# Shaping a minibinder for a LuxR-like domain

A cysteine sits at one end of a strand in the autoinducer-binding domain of a LuxR-like transcription factor from Sphingomonadaceae. That strand, with the loops and helices around it, was the site for a 65-residue minibinder. Every structure and outcome here was computed, so each verdict on binding is a prediction rather than a measurement.

Target sequence: MRLALIERHGTEILGSASIDSLHEALAGAARDMGFDRFALSLEIGRGVECGTSVLIHDYPPGWADIYVSFNLAETDPVIRASEQSLLTFRWAQLPKMVPMTRDEILTFEMGQRHGLADGLSVPRHLPGSMTGCCTFAVGADTPMPNDNIVVADALGAAA

Starting binder: GRYVLRLTNKDRPDSPPVIFIVDPDSDDFDKDIEDGPLYIADKTLKRISGDADSLDDYDVDIEEL

This is the structural model for those sequences.
């Protein structure tokens, strides 16, 4: 079962040629693993592409609007942890991984209130000054799908 | 100064938009290029998709913050 999930969804993710096909592949993978939401964030260096952030997501619209309007990426502890770690991490482990600033605590708590109660983040460091983070999240009413954490690690790496 | 671009695929208008956040105050921003933030977004889109996507495939909603 887990190998079949990895093979099927991994193939769809790696075979995605467009952003829309990638979105569909990640949404399907998140659902089959038991997560409610996903996000793929890319931070591209200031060289040729000039300081650009790209977000592909199905986060709740109210949270996405607040996140963008208030530039919460600058105080997002998940983003900072993903820059410092090459290993997949549970959000519950964040206070043990990095000292969180007051603003980072507030940003994290706001996300929880908007339906991102727990999650798993898969950092990627890519060529060309590009860093990425693939996140799978659950709301308060969805138990963390612990049996699929290894699958989420593999699929986040494929993304 | 920052720009938020929300890209919705013309062929899939009910899909969630892809969000680009572009900072034109970067030293690498070329103000002589037509539609500065749109050009940066198009270059970025082509880079991350291996030229499979282009800005012409999307309806773009641009907002300055």

In the starting model, the binder's second strand paired with the target's strand, its Ile19 and Ile21 making backbone hydrogen bonds to target Leu55 and Ser53. The binder's helix covered a greasy patch that included the target's own Ile19 and Leu42. A script chose the mutations, applying each set to the best design so far, called the baseline.

## Design 1: Arg12Asn and Ile21Thr

Binder Arg12, in a loop, formed a salt bridge with target Glu24, while Ile21 held the backbone of target Ser53. Against the target, the double mutant was predicted to perform on a par with the baseline and was not kept.

Asn12 lost the bridge and only grazed target Asp20, suggesting the bridge was dispensable. Thr21 kept the backbone bond, and its branching at the beta carbon, like isoleucine's, suits a strand.

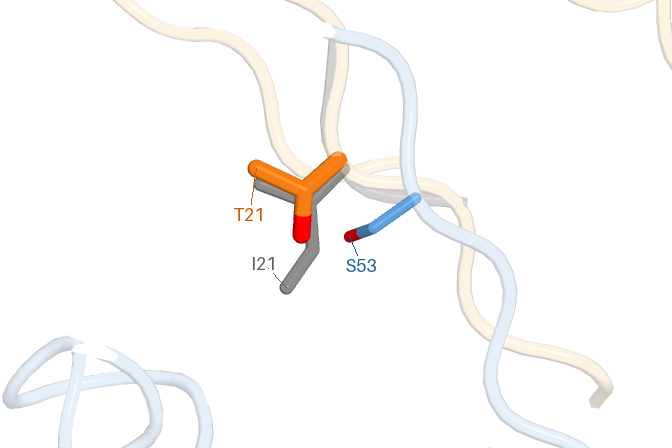
Ile21Thr beside target Ser53, with the old side chain gray, the new one orange and target residues blue. Dashes in these pictures mark polar contacts in a single prediction; only those that persist from model to model count as bonds in the text.

## Design 2: Arg6Tyr

Arg6, on the binder's first strand, lightly touched target Asp65 and Val68. The variant was expected to leave the binder about as able to bind, so Arg6 stayed.

Tyr6 merely brushed Val68. One marginal contact had apparently replaced another.

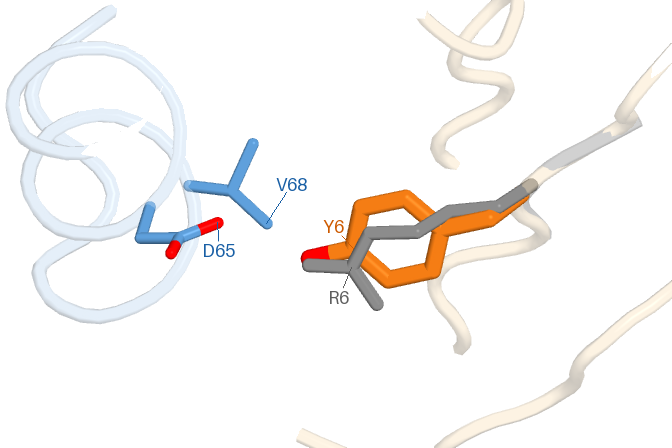
Arg6Tyr with target Asp65 and Val68.

## Design 3: Arg12Tyr and Tyr58Gly

Binder Arg12 paired with target Glu24, and Tyr58, on the third strand, skimmed target Ile19 and Asp20. The complex was predicted to bind far less tightly than the baseline, and both mutations were dropped.

No reliable pose emerged. Since design 1 had tolerated losing the salt bridge, suspicion falls on Gly58, which removes a large side chain and can loosen a sheet. A poorly fitting Tyr12 remains possible.

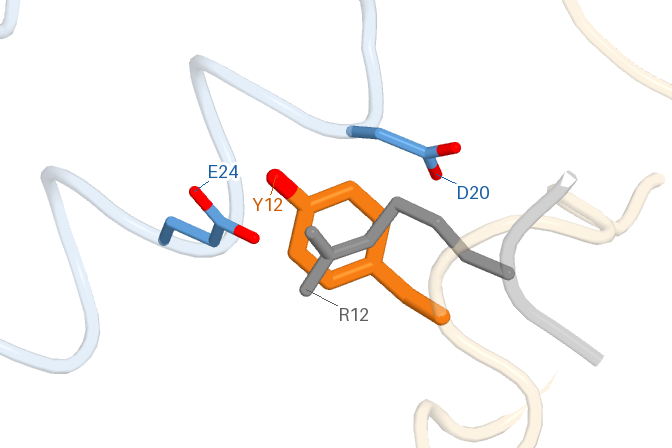
Arg12Tyr, laid onto the baseline's pose, with target Asp20 and Glu24.

## Design 4: Ile40Glu

Ile40, in the binder's helix, made glancing contact with target Glu49 and Thr52. The modelled interface was plausibly as stable as before, and the baseline stood.

Glu40 still grazed Thr52, and binder Thr44 now packed against that residue. Position 40 was probably exposed enough for water to accommodate the charge.

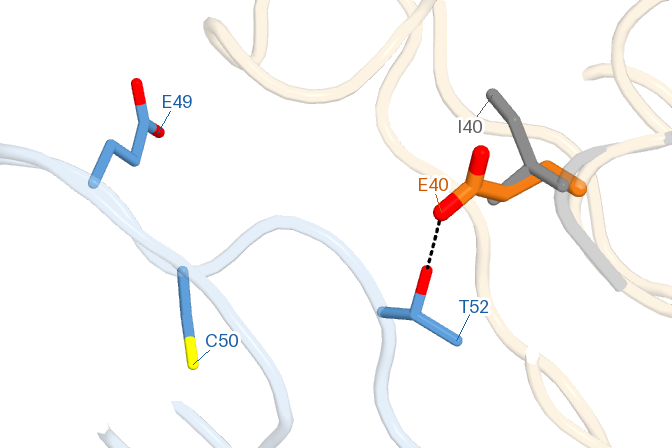
Ile40Glu with target Glu49, Cys50 and Thr52.

## Design 5: Phe20Glu and Leu65Glu

Phe20, on the binder's pairing strand, rested on target Val54, while the terminal Leu65 brushed target Val68 and Ser69. This form was predicted to perform far worse than the baseline and was discarded.

The model could not place it with confidence. Burying a carboxylate against valine is costly, making Glu20 the likelier cause, though Glu65 also added negative charge near an already acidic surface.

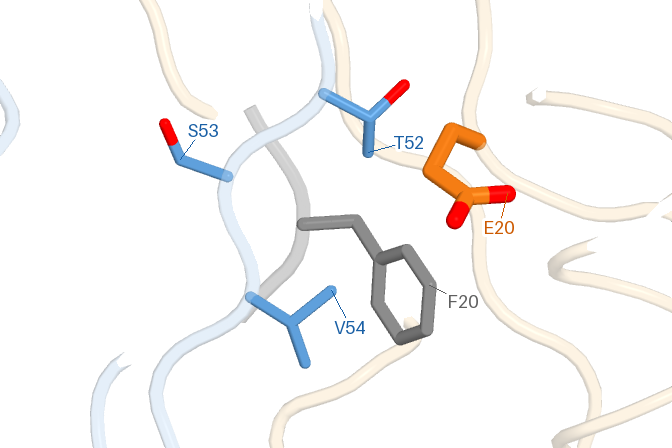
Phe20Glu, laid onto the baseline's pose, with target Thr52, Ser53 and Val54.

## Design 6: Ile19Gln, Ser26Phe and Leu45Pro

Binder Ile19 bonded to the backbone of target Leu55 and packed against Leu55 and Val68. Loop residue Ser26 touched target Cys50, and helical Leu45 met target Ile19. The variant was expected to be far less able to bind and was rejected.

There was no dependable pose. Glutamine put a polar group into a hydrophobic contact, proline may have disrupted the helix, and phenylalanine may have crowded the loop. Their effects cannot be separated.

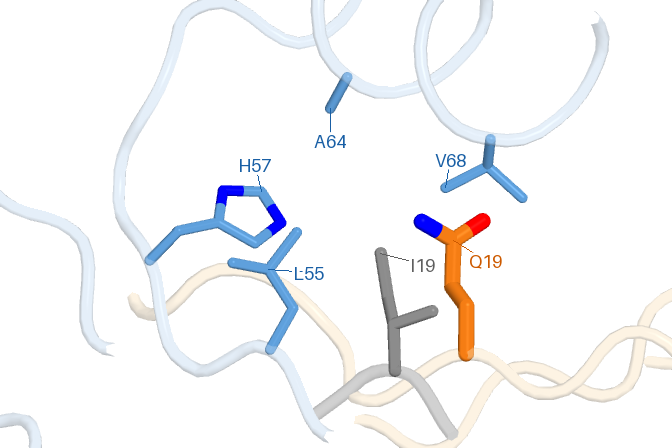
Binder Ile19Gln, laid onto the baseline's pose, with target Leu55, His57, Ala64 and Val68.

## Design 7: Arg12Lys, Ser26Thr and Leu65Phe

The binder's Arg12 bridged to target Glu24, Ser26 lay against target Cys50, and Leu65 skimmed target Val68 and Ser69. The complex was computed to bind about as tightly as the baseline, which stayed in place.

Lys12 preserved the salt bridge, Thr26 had no steady contact, and Phe65 packed on Ser69. Binder Arg2 traded its hydrogen bond with target Asn71 for one to the Ser69 backbone. Gains and losses may have cancelled.

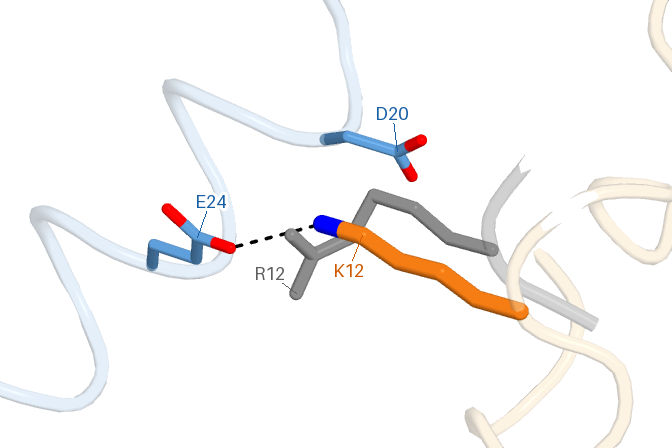
Arg12Lys with target Asp20 and Glu24.

## Design 8: Arg2Met, Ile40Leu and Ile48Gln

Arg2, on the binder's first strand, hydrogen-bonded to target Asn71. In the helix, Ile40 grazed target Glu49 and Thr52, and Ile48 packed against target Ile19 and Leu42. The predicted interface was much less stable, and none of the mutations was kept.

No trustworthy pose was found. Position 40 had tolerated a harsher change, so the stronger suspects are polar Gln48 on the greasy patch and Met2, which lacks arginine's hydrogen-bonding side chain.

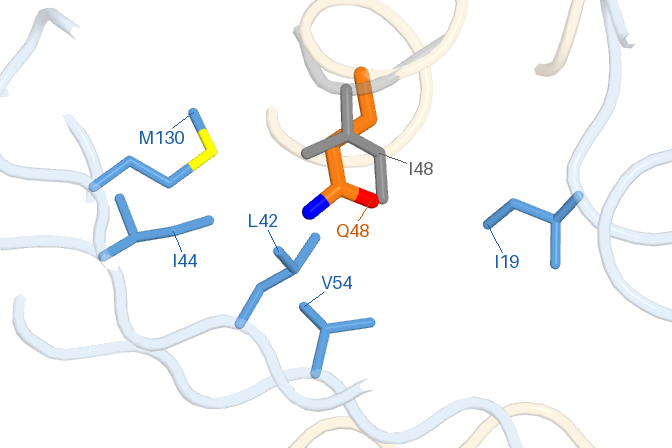
Ile48Gln, laid onto the baseline's pose, with target Ile19, Leu42, Ile44, Val54 and Met130.

## Design 9: Phe20Ile

The ring of binder Phe20 lay on target Val54. Against the target, the isoleucine form was predicted to perform better, and it became the baseline.

Ile20 kept the Val54 contact. Along the binder's helix, Ile40, Lys43 and Thr44 gained packing on target Glu49, Val48 and Thr52 respectively, while Ser26 lost target Cys50 and Leu45 lost target Ile19. A smaller, strand-favoring hydrophobe may have let the helix settle more snugly.

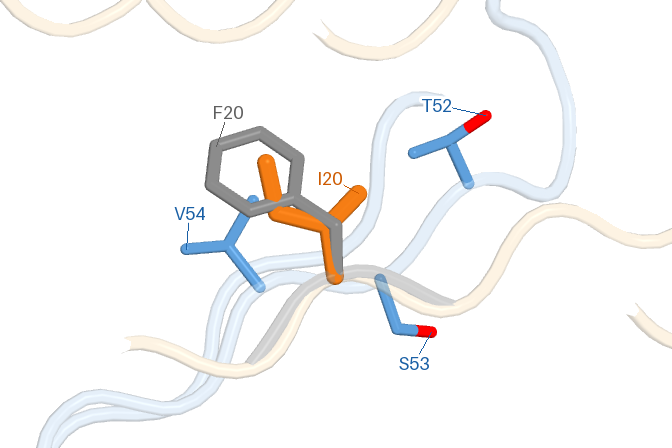
Phe20Ile with target Thr52, Ser53 and Val54.

## Design 10: Pro17Leu and Ile40Pro

Binder Pro17, in the loop before the pairing strand, brushed target Leu55 and His57. Ile40 now packed on target Val48 and Glu49. The variant was expected to be less able to bind and was set aside.

Leu17 found no steady partner, and Pro40 only grazed target Thr52. New backbone bonding between binder Asp23 and target Gly51 came with the loss of packing by Lys43 and Thr44, and of a salt bridge from binder Arg6 to target Asp65. Proline may have distorted the helix, although Leu17 could share the blame.

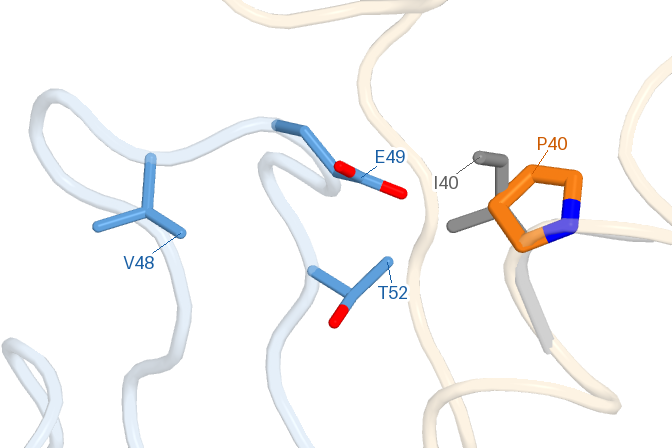
Ile40Pro with target Val48, Glu49 and Thr52.

## Design 11: Val18Arg, Ile21Asn and Lys43Phe

Binder Val18 packed on target Ile19, and Ile21 paired with target Ser53 while touching Val68. Helical Lys43 lay against target Val48 and Glu49. The complex was predicted to bind far less tightly, so the baseline was retained.

The pose became uncertain. Arg18 brought charge to a greasy contact, and asparagine suits a strand less well than the threonine tolerated at position 21. Either could have upset the pairing, and Phe43 cannot be cleared.

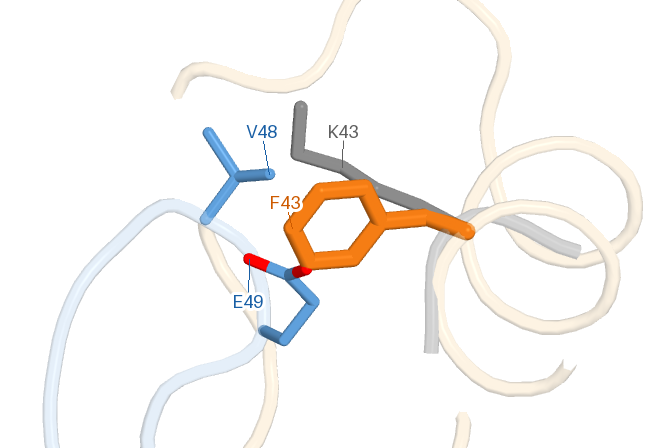
Lys43Phe, laid onto the baseline's pose, with target Val48 and Glu49.

## Design 12: Ile20Leu and Tyr58Glu

Binder Ile20 sat on target Val54, and Tyr58 just reached target Ile19. The modelled interface was much less stable, and the pair was dropped.

No convincing pose emerged. Leucine lacks beta branching, but so did the workable original phenylalanine. Both designs that replaced Tyr58 fared badly, hinting that it supports the binder's fold, though it was never changed alone.

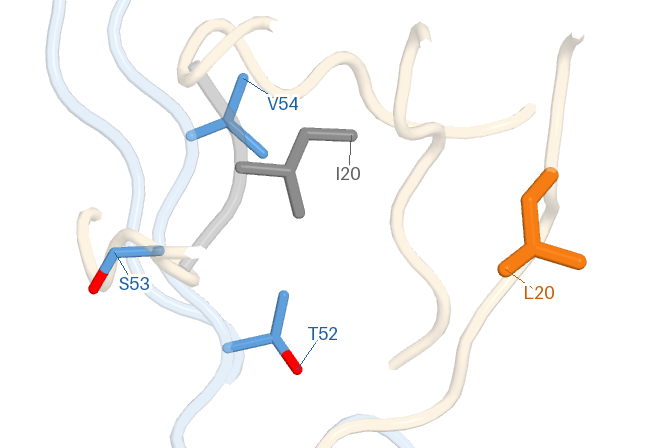
Ile20Leu, laid onto the baseline's pose, with target Thr52, Ser53 and Val54.

## Design 13: Pro16Tyr and Asp23Tyr

Binder loop residue Pro16 packed on target His23, and Asp23, late in the pairing strand, grazed target Gly51. This form was predicted to perform on a par with the baseline and was not adopted.

Tyr16 hydrogen-bonded to target Arg37 and packed on Asp58. Tyr23 bonded to target Asn71 and the Gly51 backbone. Binder Val18, Ile40 and Lys43 lost packing, which perhaps offset those additions.

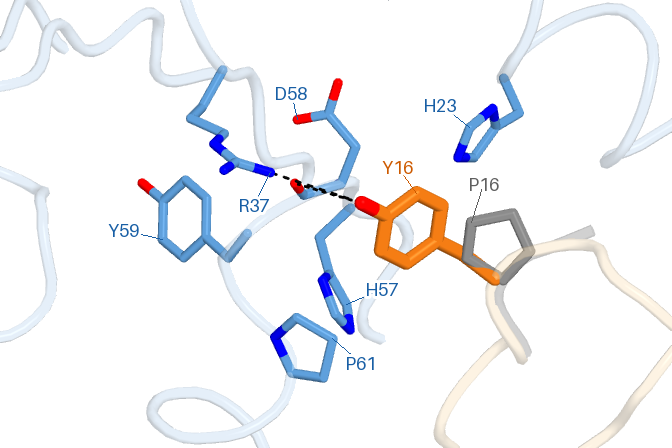
Pro16Tyr with target His23, Arg37, His57, Asp58, Tyr59 and Pro61.

## Design 14: Ser15Leu and Pro16Ser

Binder Ser15 had no steady target contact, while its neighbor Pro16 leaned on target His23. The variant was expected to be better able to bind and became the baseline, carrying Ile20 with it.

Leu15 packed on target Asp20 and His23, and Ser16 packed on target His57 and hydrogen-bonded to its backbone. Binder Val18 and Leu65 lost some packing. The mutations may have cooperated, with leucine taking over at His23 and serine letting the loop reach the strand.

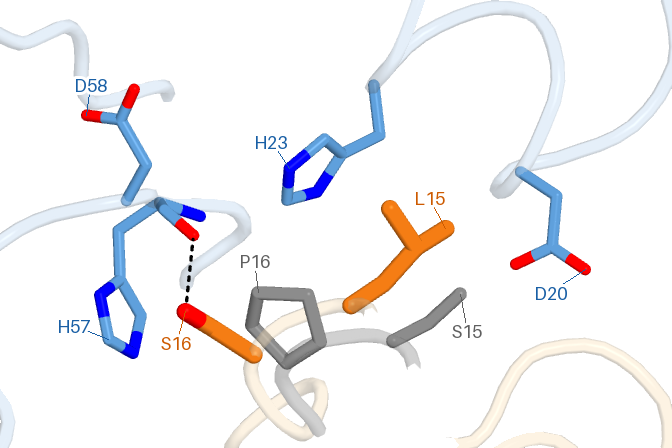
Pro16Ser and Ser15Leu with target Asp20, His23, His57 and Asp58.

## Design 15: Ile21Val, Ala52His and Leu65Gln

Binder Ile21 paired with target Ser53, loop residue Ala52 touched target Ala17, and Leu65 brushed target Val68 and Ser69. The complex was predicted to bind more tightly, and all three mutations joined the baseline.

Val21 and His52 kept their predecessors' contacts, while Gln65 hydrogen-bonded to the Ser69 backbone. Binder Arg2 gained a bond to the Val68 backbone, and Val18 and Val22 packed on target Ile56 and Cys50, though Ser26, Ile40 and Lys43 lost contacts. The new bonds and strand packing may explain the gain, but no single mutation can be credited.

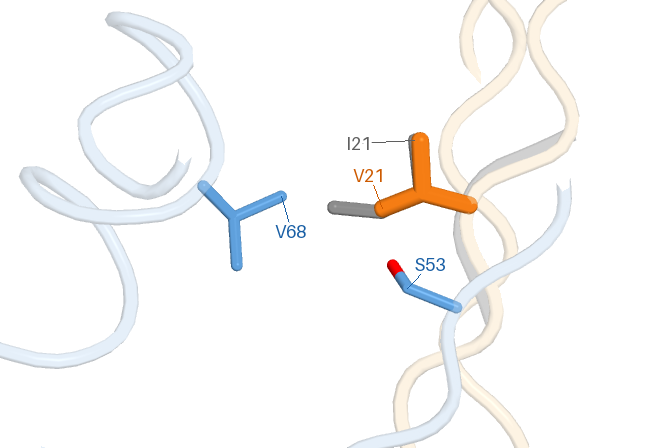
Ile21Val with target Ser53 and Val68.

## Design 16: Asp11Arg, Pro24Thr and Asp59Phe

Binder Asp11, in a loop, and Asp59, on the third strand, had no steady target contacts. Pro24, ending the pairing strand, skimmed target Arg46, Glu49 and Cys50. The modelled interface was plausibly as stable as before, and the baseline held.

None of the new residues engaged the target consistently. Binder Val22 lost its Cys50 packing and Asp25 its backbone bond to Glu49, but relief of repulsion between binder Asp23 and target Glu74 may have compensated.

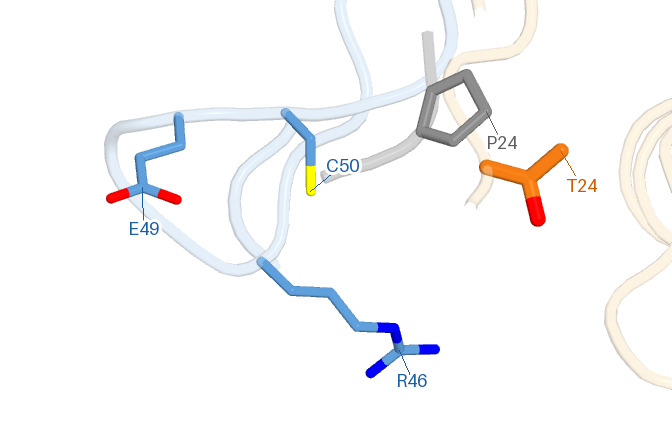
Pro24Thr with target Arg46, Glu49 and Cys50.

## Design 17: Asp32Leu, Ile33Val and Asp53Tyr

All three positions lay in binder loops. Asp32 sat near the like-charged target Glu49, and Ile33 had no steady partner. Asp53 packed on target Ser18 and Ile19 and hydrogen-bonded to the latter's backbone. This form was predicted to perform worse than the baseline and was not kept.

None of the replacements held a steady contact, and binder Arg6 lost its bridge to target Asp65, although Asn9 gained a bond to target Asp20. Aspartate is well suited to accepting a backbone hydrogen bond at the start of a helix, so losing Asp53 may have outweighed removing the repulsion.

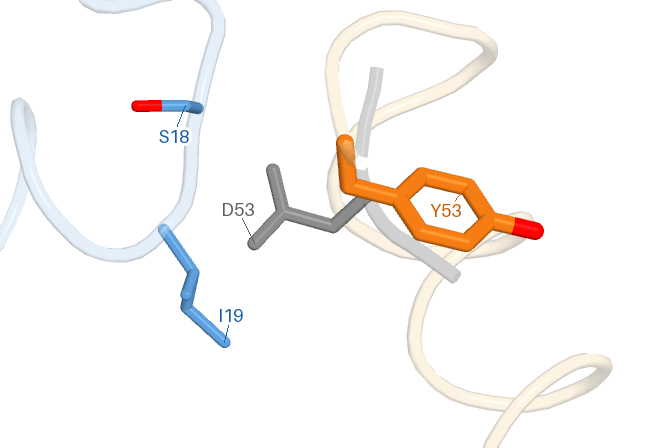
Asp53Tyr with target Ser18 and Ile19.

## What this target wants

The best binder was design 15, predicted to bind far better than the start, with a confidently modelled interface. It carried Ser15Leu, Pro16Ser, Phe20Ile, Ile21Val, Ala52His and Leu65Gln.

Final binder: GRYVLRLTNKDRPDLSPVIIVVDPDSDDFDKDIEDGPLYIADKTLKRISGDHDSLDDYDVDIEEQ

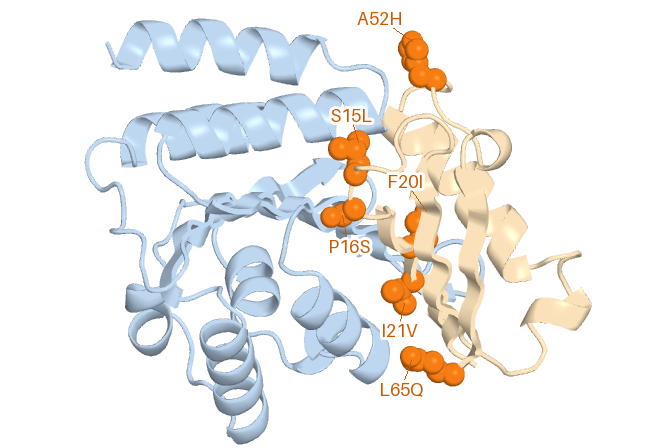
The final complex, with the target pale blue, the binder pale orange and side chains that differ from the start as orange spheres.

The predictions favor a binder that pairs with the target's strand through backbone bonds at Leu55, Ser53 and Gly51. Binder positions 18 to 22 suit beta-branched hydrophobes, covering target Ile56, Leu55, Val68, Val54 and Cys50. Isoleucine at 20 has the clearest support, having improved the prediction by itself.

Around that strand, the models favor a hydrophobe at binder position 48 against target Ile19, and Asp53 bonded to that residue's backbone. They also favor Leu15 with Ser16 beside target His23 and His57, and hydrogen-bond donors at binder positions 2 and 65 facing target Val68, Ser69 and Asn71. The salt bridges from binder positions 6 and 12 appeared more negotiable.

The warnings are less certain because they come from combined mutations. The predictions argue against charged or amide side chains at the greasy contacts of binder positions 18 to 21 and 48, against proline in the helix, and against replacing Tyr58, however little of the target it touches.